# Fitting a minibinder to a helical surface of phosphonopyruvate decarboxylase

A surface made mostly of nonpolar side chains offers a binder few charges to pair with. Recognition must come largely from shape, while any polar group that becomes buried needs a partner to replace the water it loses. This was the problem posed by a mostly helical site on phosphonopyruvate decarboxylase from Actinomycetota.

Target sequence: MMDRLTALAVVDDVVGTDPLVVTCGATARELAHHHGRDSHLYLLDSMGLSAAVGLGIALAGDHRVWAIEGDGSLLMGLNALPTLGANAPATYTLIVLDNHQHASADKMPTQAEHVRLADLTAAAGLKTAVATAPDELREALLNARSADGPNAVVARIAGGNAANTPWLLDDPAAIATRFRQSLRIE

Starting minibinder, 69 residues: SRRKLLKEIKSPKFKKYKEETGSNKYDIALNLVETNPISEKDEEKLVKVLENADAEDALVTVTFFIKFN

The predicted pose of the binder on its target:
């Protein structure tokens, strides 16, 4: 099972300079440190909102937009899925980094293990693929990039965080400014 | 031409969200709707979002639509 850094490297390679909205926490820190781009909008203090932010950006223009959520943040905001199914344009792709570690770790492991995020995204009307290895993830992302969406790619990843990843201390206004400039929005 | 959008964002669903959470997301979204030009086509998109989404998600989506439109 690939770790998050490996998944993020594949994501960066396929997404390139397309707008990418990134959930806060370790995901944002690891992506920014290893694959930082002006076309990334890092959400530094809001959990579970990258899907909704990405939806707004996708509806406003003609860009192919990508959003990254974790399994925990998506489960806490399940109402986002029907909203994406009903409203997201074909150029929208939701990437879910699913580590099951949080869901299985300590409180209700059997119930958490029964929740299949790919089934939820598919039921919501998103064209859904699952990947557990880097080559599978690359293929799923390339297919989503070329398909009429809206799309979901659920990446199964190992738990844990990369060692020695620095805090992302950038000014949120500066992050938003360079993100807007990278899209040439006027 | 944003009459429908203002009606929907001022509905009890979103006012209740502000009252229950104390979040500034309602005020930010409302201010952006009130102070920015919004085409009739865009109004239709945003009304659909406000009708169909959870209150927090809808306010965030509208905010970022307007900021990046």
């Amino acid at each position: 099972m690939m770790d998050r850094l490996t998944a993020l490297a594949v994501v960066d390679d396929v997404v390139g300079t397309d707008p990418l909205v990134v959930t806060c926490g370790a995901t944002a820190r690891e992506l920014a440190h290893h694959h930082g781009r002006d076309s990334h909008l890092y959400l530094l203090d809001s959990m579970g909102l990258s899907a909704a932010v990405g939806l707004g950006i996708a509806l406003a223009g003609d860009h192919r937009v990508w959003a990254i959520e974790g399994d925990g943040s998506l489960l806490m905001g399940l109402n986002a899925l029907p909203t994406l199914g009903a409203n997201a344009p074909a150029t929208y792709t939701l990437i879910v980094l699913d580590n099951h570690q949080h869901a299985s770790a300590d409180k209700m492991p059997t119930q958490a293990e029964h929740v299949r995020l790919a089934d939820l995204t598919a039921a919501a009307g998103l064209k859904t693929a699952v990947a557990t290895a880097p080559d599978e993830l690359r293929e799923a992302l390339l297919n989503a990039r070329s398909a009429d969406g809206p799309n979901a790619v659920v990446a199964r990843i190992a738990g844990g965080n990369a060692a020695n990843t620095p805090w992302l201390l950038d000014d949120p206004a500066a992050i938003a400014t360079r993100f807007r400039q990278s899209l040439r929005i006027e | 031409s944003r009459r429908k959008l203002l009606k929907e964002i001022k509905s009890p669903k979103f006012k209740k969200y502000k009252e229950e959470t104390g979040s500034n997301k309602y005020d930010i979204a409302l201010n952006l709707v009130e102070t920015n030009p919004i085409s009739e086509k865009d109004e239709e998109k945003l009304v659909k979002v406000l009708e169909n989404a959870d209150a927090e998600d809808a306010l965030v989506t509208v905010t970022f639509f307007i900021k990046f439109n």

The binder met the target with helix 4, helix 5 and the loop between them. Each candidate carried one substitution in the template, meaning the best design at that point, and was compared with it. All structures and outcomes were computed, with a prediction rather than an experiment deciding each comparison.

## 1. K45N

In binder helix 4, K45 formed a hydrogen bond to the backbone of target L59. My read on K45N was a large predicted loss in affinity.

N45 only grazed target N87, the hydrogen bond disappeared, and binder V49 lost its packing on N87. Asparagine can donate hydrogen bonds, but it was probably too short to reach lysine's partner.

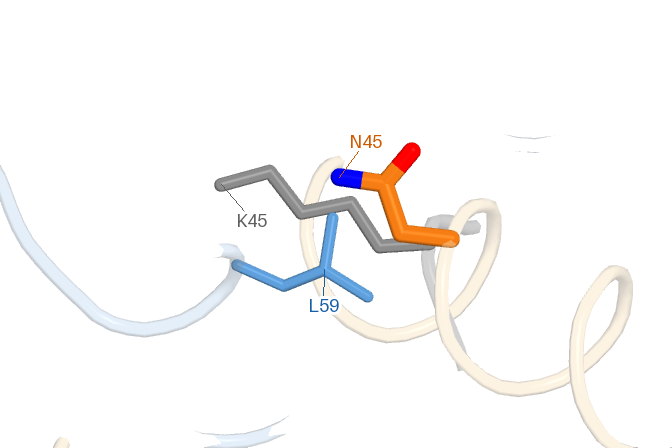
K45N beside target L59, with the old side chain in gray, the new one in orange and the target in blue. In every panel, a dashed line is a polar contact in that particular model; a bond that most other predictions lack is treated as absent in the text.

## 2. A53F

A53, in the binder's connecting loop, rested against target T83. With A53F, the candidate was predicted to be a far poorer binder than the template.

It could not be placed reliably on the target. A benzyl group may have been too bulky for a space that suited a methyl.

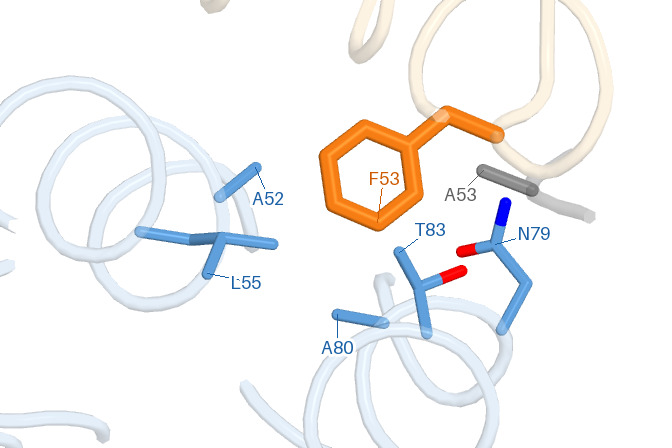
A53F among target A52, L55, N79, A80 and T83.

## 3. F64L

F64, in binder helix 5, lay against target L41 and V53. F64L was expected to weaken binding severely.

No dependable arrangement of the complex emerged. Leucine kept the position nonpolar, which suggested that the size or flat shape of the ring mattered.

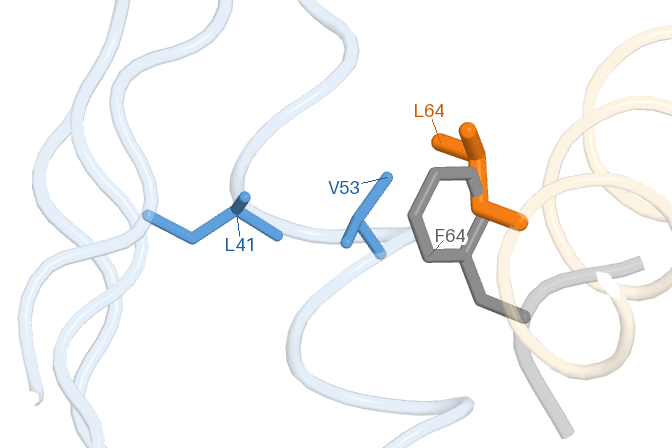
F64L with target L41 and V53.

## 4. F64Y

F64Y added a hydroxyl to the same ring that touched target L41 and V53. The computed outcome was a gain in binding, and this candidate became the template.

Y64 kept both contacts and also reached target I57. Tyrosine probably preserved the aromatic fit while covering a little more surface; no hydrogen bond was seen for its hydroxyl.

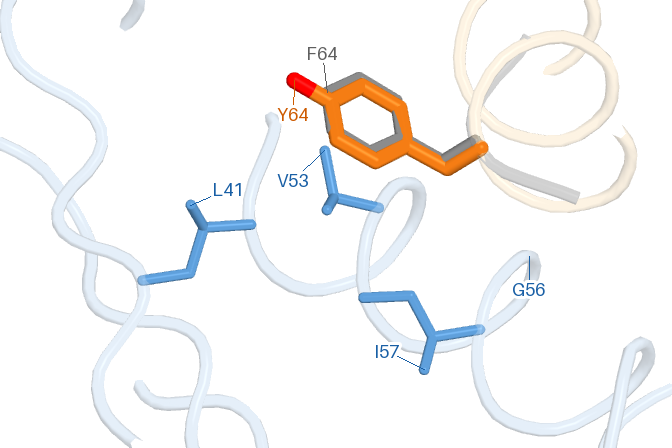
F64Y with target L41, V53, G56 and I57.

## 5. F65V

Next along binder helix 5, F65 covered target G56, L59 and A60. I read F65V as a steep drop in predicted affinity.

The candidate's position on the target was uncertain. Glycine and alanine leave a shallow hollow on a helix, and valine was plausibly too small to fill it.

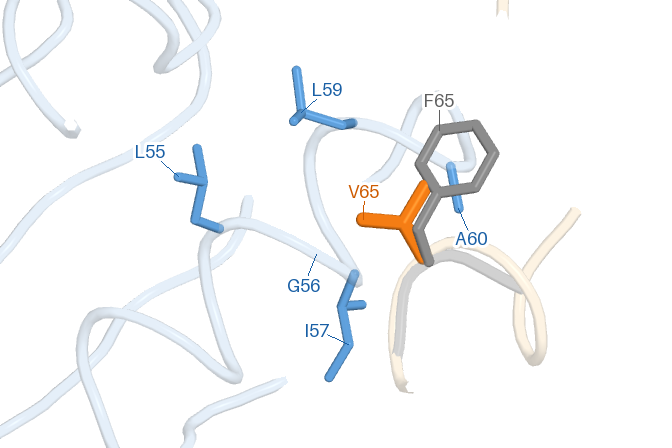
F65V laid onto the earlier design's pose, with target L55, G56, I57, L59 and A60.

## 6. F65L

F65L replaced the ring over target G56, L59 and A60 with an aliphatic side chain longer than valine. As modelled, this made a much poorer binder than the template.

Again there was no trustworthy bound structure. Because leucine suits helices well, the two results together pointed to a need for the broad aromatic face, more than to any trouble with helix formation.

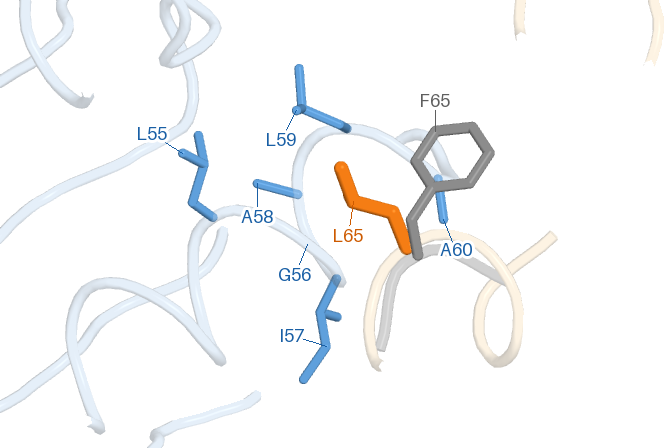
F65L laid onto the earlier design's pose, with target residues L55 through A60.

## 7. T61Y

T61, in binder helix 5, hydrogen-bonded to the backbone of target A52 and leaned on target L55. T61Y was expected to weaken binding greatly.

The new contacts could not be assigned with confidence. Tyrosine carries its hydroxyl much farther from the main chain, so it probably could neither keep the bond nor fit the space.

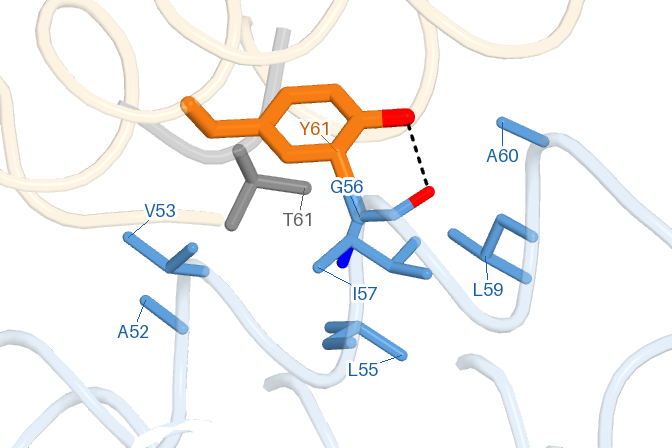
T61Y near target A52, V53, L55, G56, I57, L59 and A60.

## 8. Y64V

The template's Y64 touched target L41, V53 and I57. The predicted outcome of Y64V was a large loss of binding.

V64 contacted target V53, G56 and I57 but not L41, while binder D54 picked up contact with target N79. Valine thus had neighbours, yet like leucine it seemed a poor stand-in for a large, flat ring.

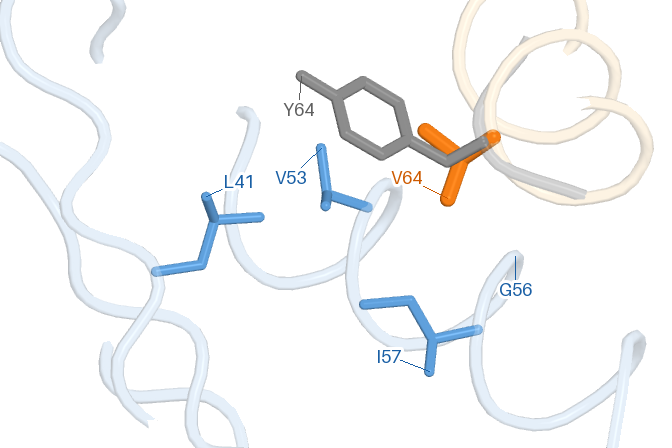
Y64V with target L41, V53, G56 and I57.

## 9. K45M

K45M exchanged the helix 4 lysine, bonded to the backbone of target L59, for a long, uncharged side chain. My reading was a major loss in computed affinity.

No binding orientation was well supported. Methionine offered length without a hydrogen-bond donor, and asparagine had offered a donor without length, so the position probably needed both.

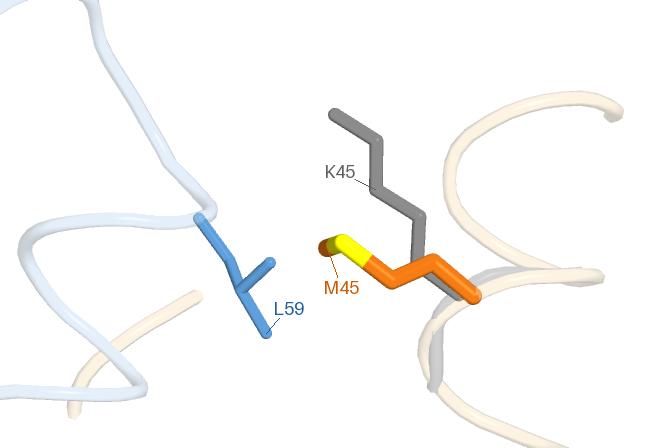
K45M laid onto the earlier design's pose, beside target L59.

## 10. N69Q

N69, the binder's C-terminal residue, only brushed target A60. N69Q gave a predicted better binder than the template, and it was carried forward alongside F64Y.

Q69, longer by one methylene, made equally marginal contact with A60. The contacts did not explain the gain.

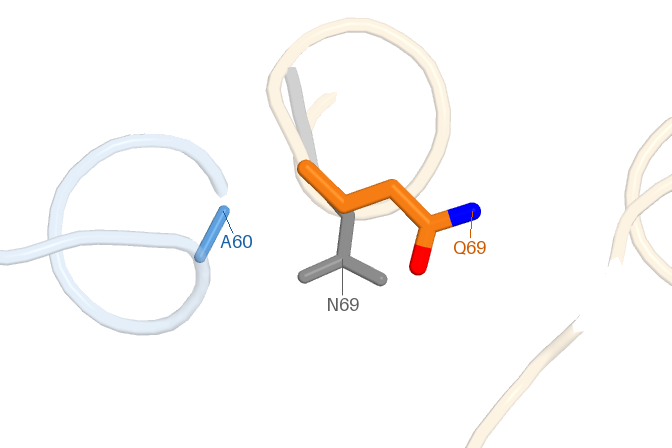
N69Q beside target A60.

## 11. D57N

D57, early in binder helix 5, sat against target A52. D57N was expected to improve binding, and it joined F64Y and N69Q in the template.

N57 touched target A52, A80 and T83, while binder D54 gained packing on target N79 and a hydrogen bond to T83. In exchange, binder K48 lost its bond to the backbone of target A86, and binder Y64 lost contact with target I57. A neutral amide is generally cheaper to bury than a carboxylate, which may have let this region settle closer.

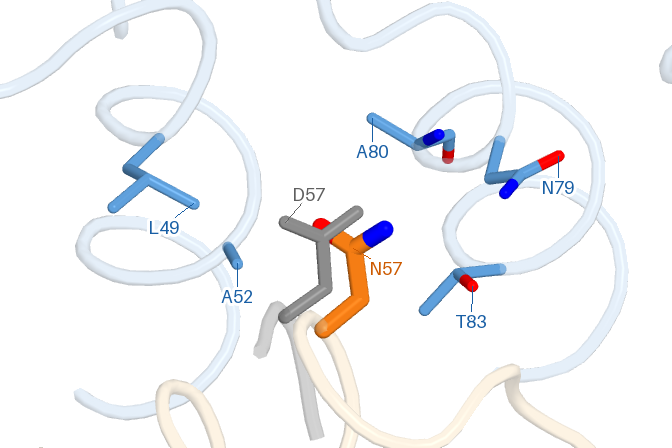
D57N among target L49, A52, N79, A80 and T83.

## 12. D54L

In the binder loop, D54 now lay against target N79 and hydrogen-bonded to target T83. The modelled outcome of D54L was a heavy loss of binding.

L54 still touched N79 but lacked the bond to T83. Binder N57 also left T83 and formed a hydrogen bond with N79, and binder Y64 gained contact with target L41. These additions apparently could not make up for the lost links to T83.

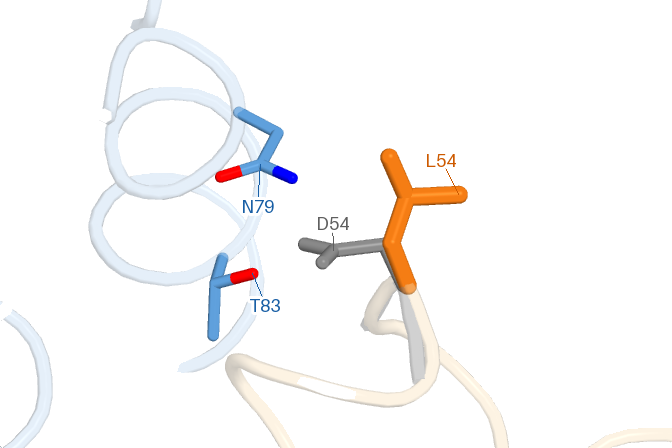
D54L with target N79 and T83.

## 13. T61N

T61N put an amide in place of the helix 5 threonine that bonded to the backbone of target A52 and touched target L55. I read this substitution as a sharp fall in predicted affinity.

The bound geometry remained unresolved. Together with T61Y, this suggested that hydrogen-bonding ability alone was insufficient, and that threonine's compact pairing of hydroxyl and methyl suited the spot.

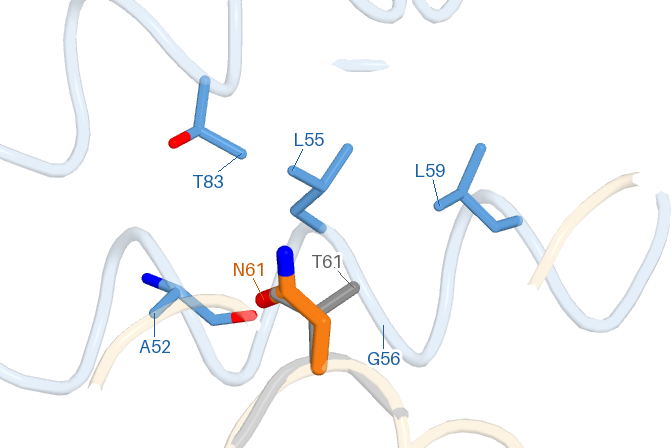
T61N near target A52, L55, G56, L59 and T83.

## 14. F68I

F68, at the end of binder helix 5, nestled among target I57, F179, R180 and I185. With F68I, predicted binding was about on par with the template, which kept F68.

I68 retained the first three contacts and traded I185 for target L183, while binder Y64 gained contact with target L41. This patch seemed to accept nonpolar bulk with or without a ring.

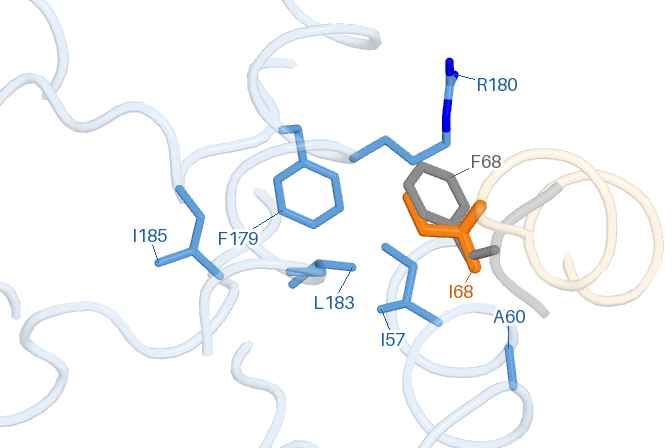
F68I among target I57, A60, F179, R180, L183 and I185.

## 15. V49H

V49, in binder helix 4, rested on target N87. V49H was expected to weaken binding considerably.

H49 kept N87 and added target L55. Binder T61 and Y64 gained target G56 and L41 respectively, while binder F68 lost target I185. These contacts did not readily explain so large a loss, though placing a bulkier, polar ring against leucine may have been costly.

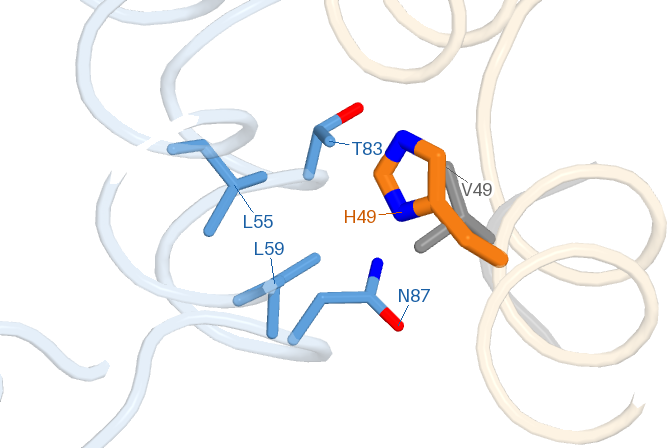
V49H with target L55, L59, T83 and N87.

## The best design

The best design combined D57N, F64Y and N69Q. It was predicted to bind far better than the starting design, and its interface was modelled with confidence.

Final sequence: SRRKLLKEIKSPKFKKYKEETGSNKYDIALNLVETNPISEKDEEKLVKVLENADAENALVTVTYFIKFQ

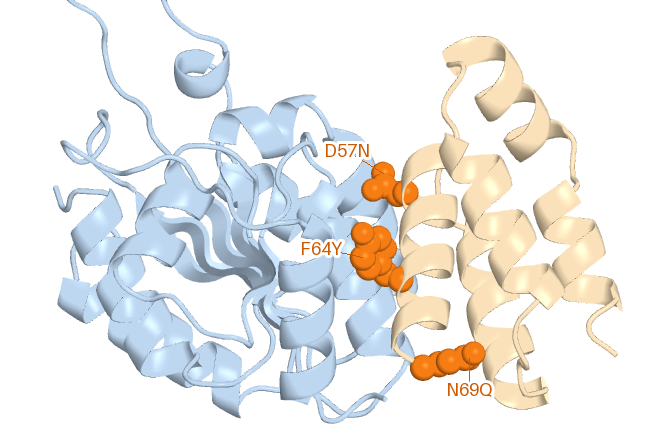
The whole final complex, with the target in pale blue, the binder in pale orange and the side chains that differ from the start as orange spheres.

## What this target wanted from a binder

The predictions favored a largely nonpolar face on binder helix 5, with aromatic rings at positions 64 and 65. Tyrosine did best at 64, against target V53, although its added contact with target I57 did not persist. Phenylalanine suited 65, over target G56, L59 and A60, whereas position 68 accepted phenylalanine or isoleucine. Binder E56 and V60 also packed against the target, and the backbone of binder K67 bonded to target R180, but these positions were never varied.

Around that face, the predictions favored polar groups of the right reach: lysine at binder position 45 for the backbone of target L59, threonine at 61 for the backbone of target A52, and aspartate at 54 for target T83. Neutral asparagine was preferred to aspartate at binder position 57, and glutamine to asparagine at 69, the latter for no evident reason.

The computed results argued against smaller aliphatic residues at binder positions 64 and 65, against rings in place of the compact V49, A53 and T61, and against giving up the hydrogen bonds made by K45, D54 and T61.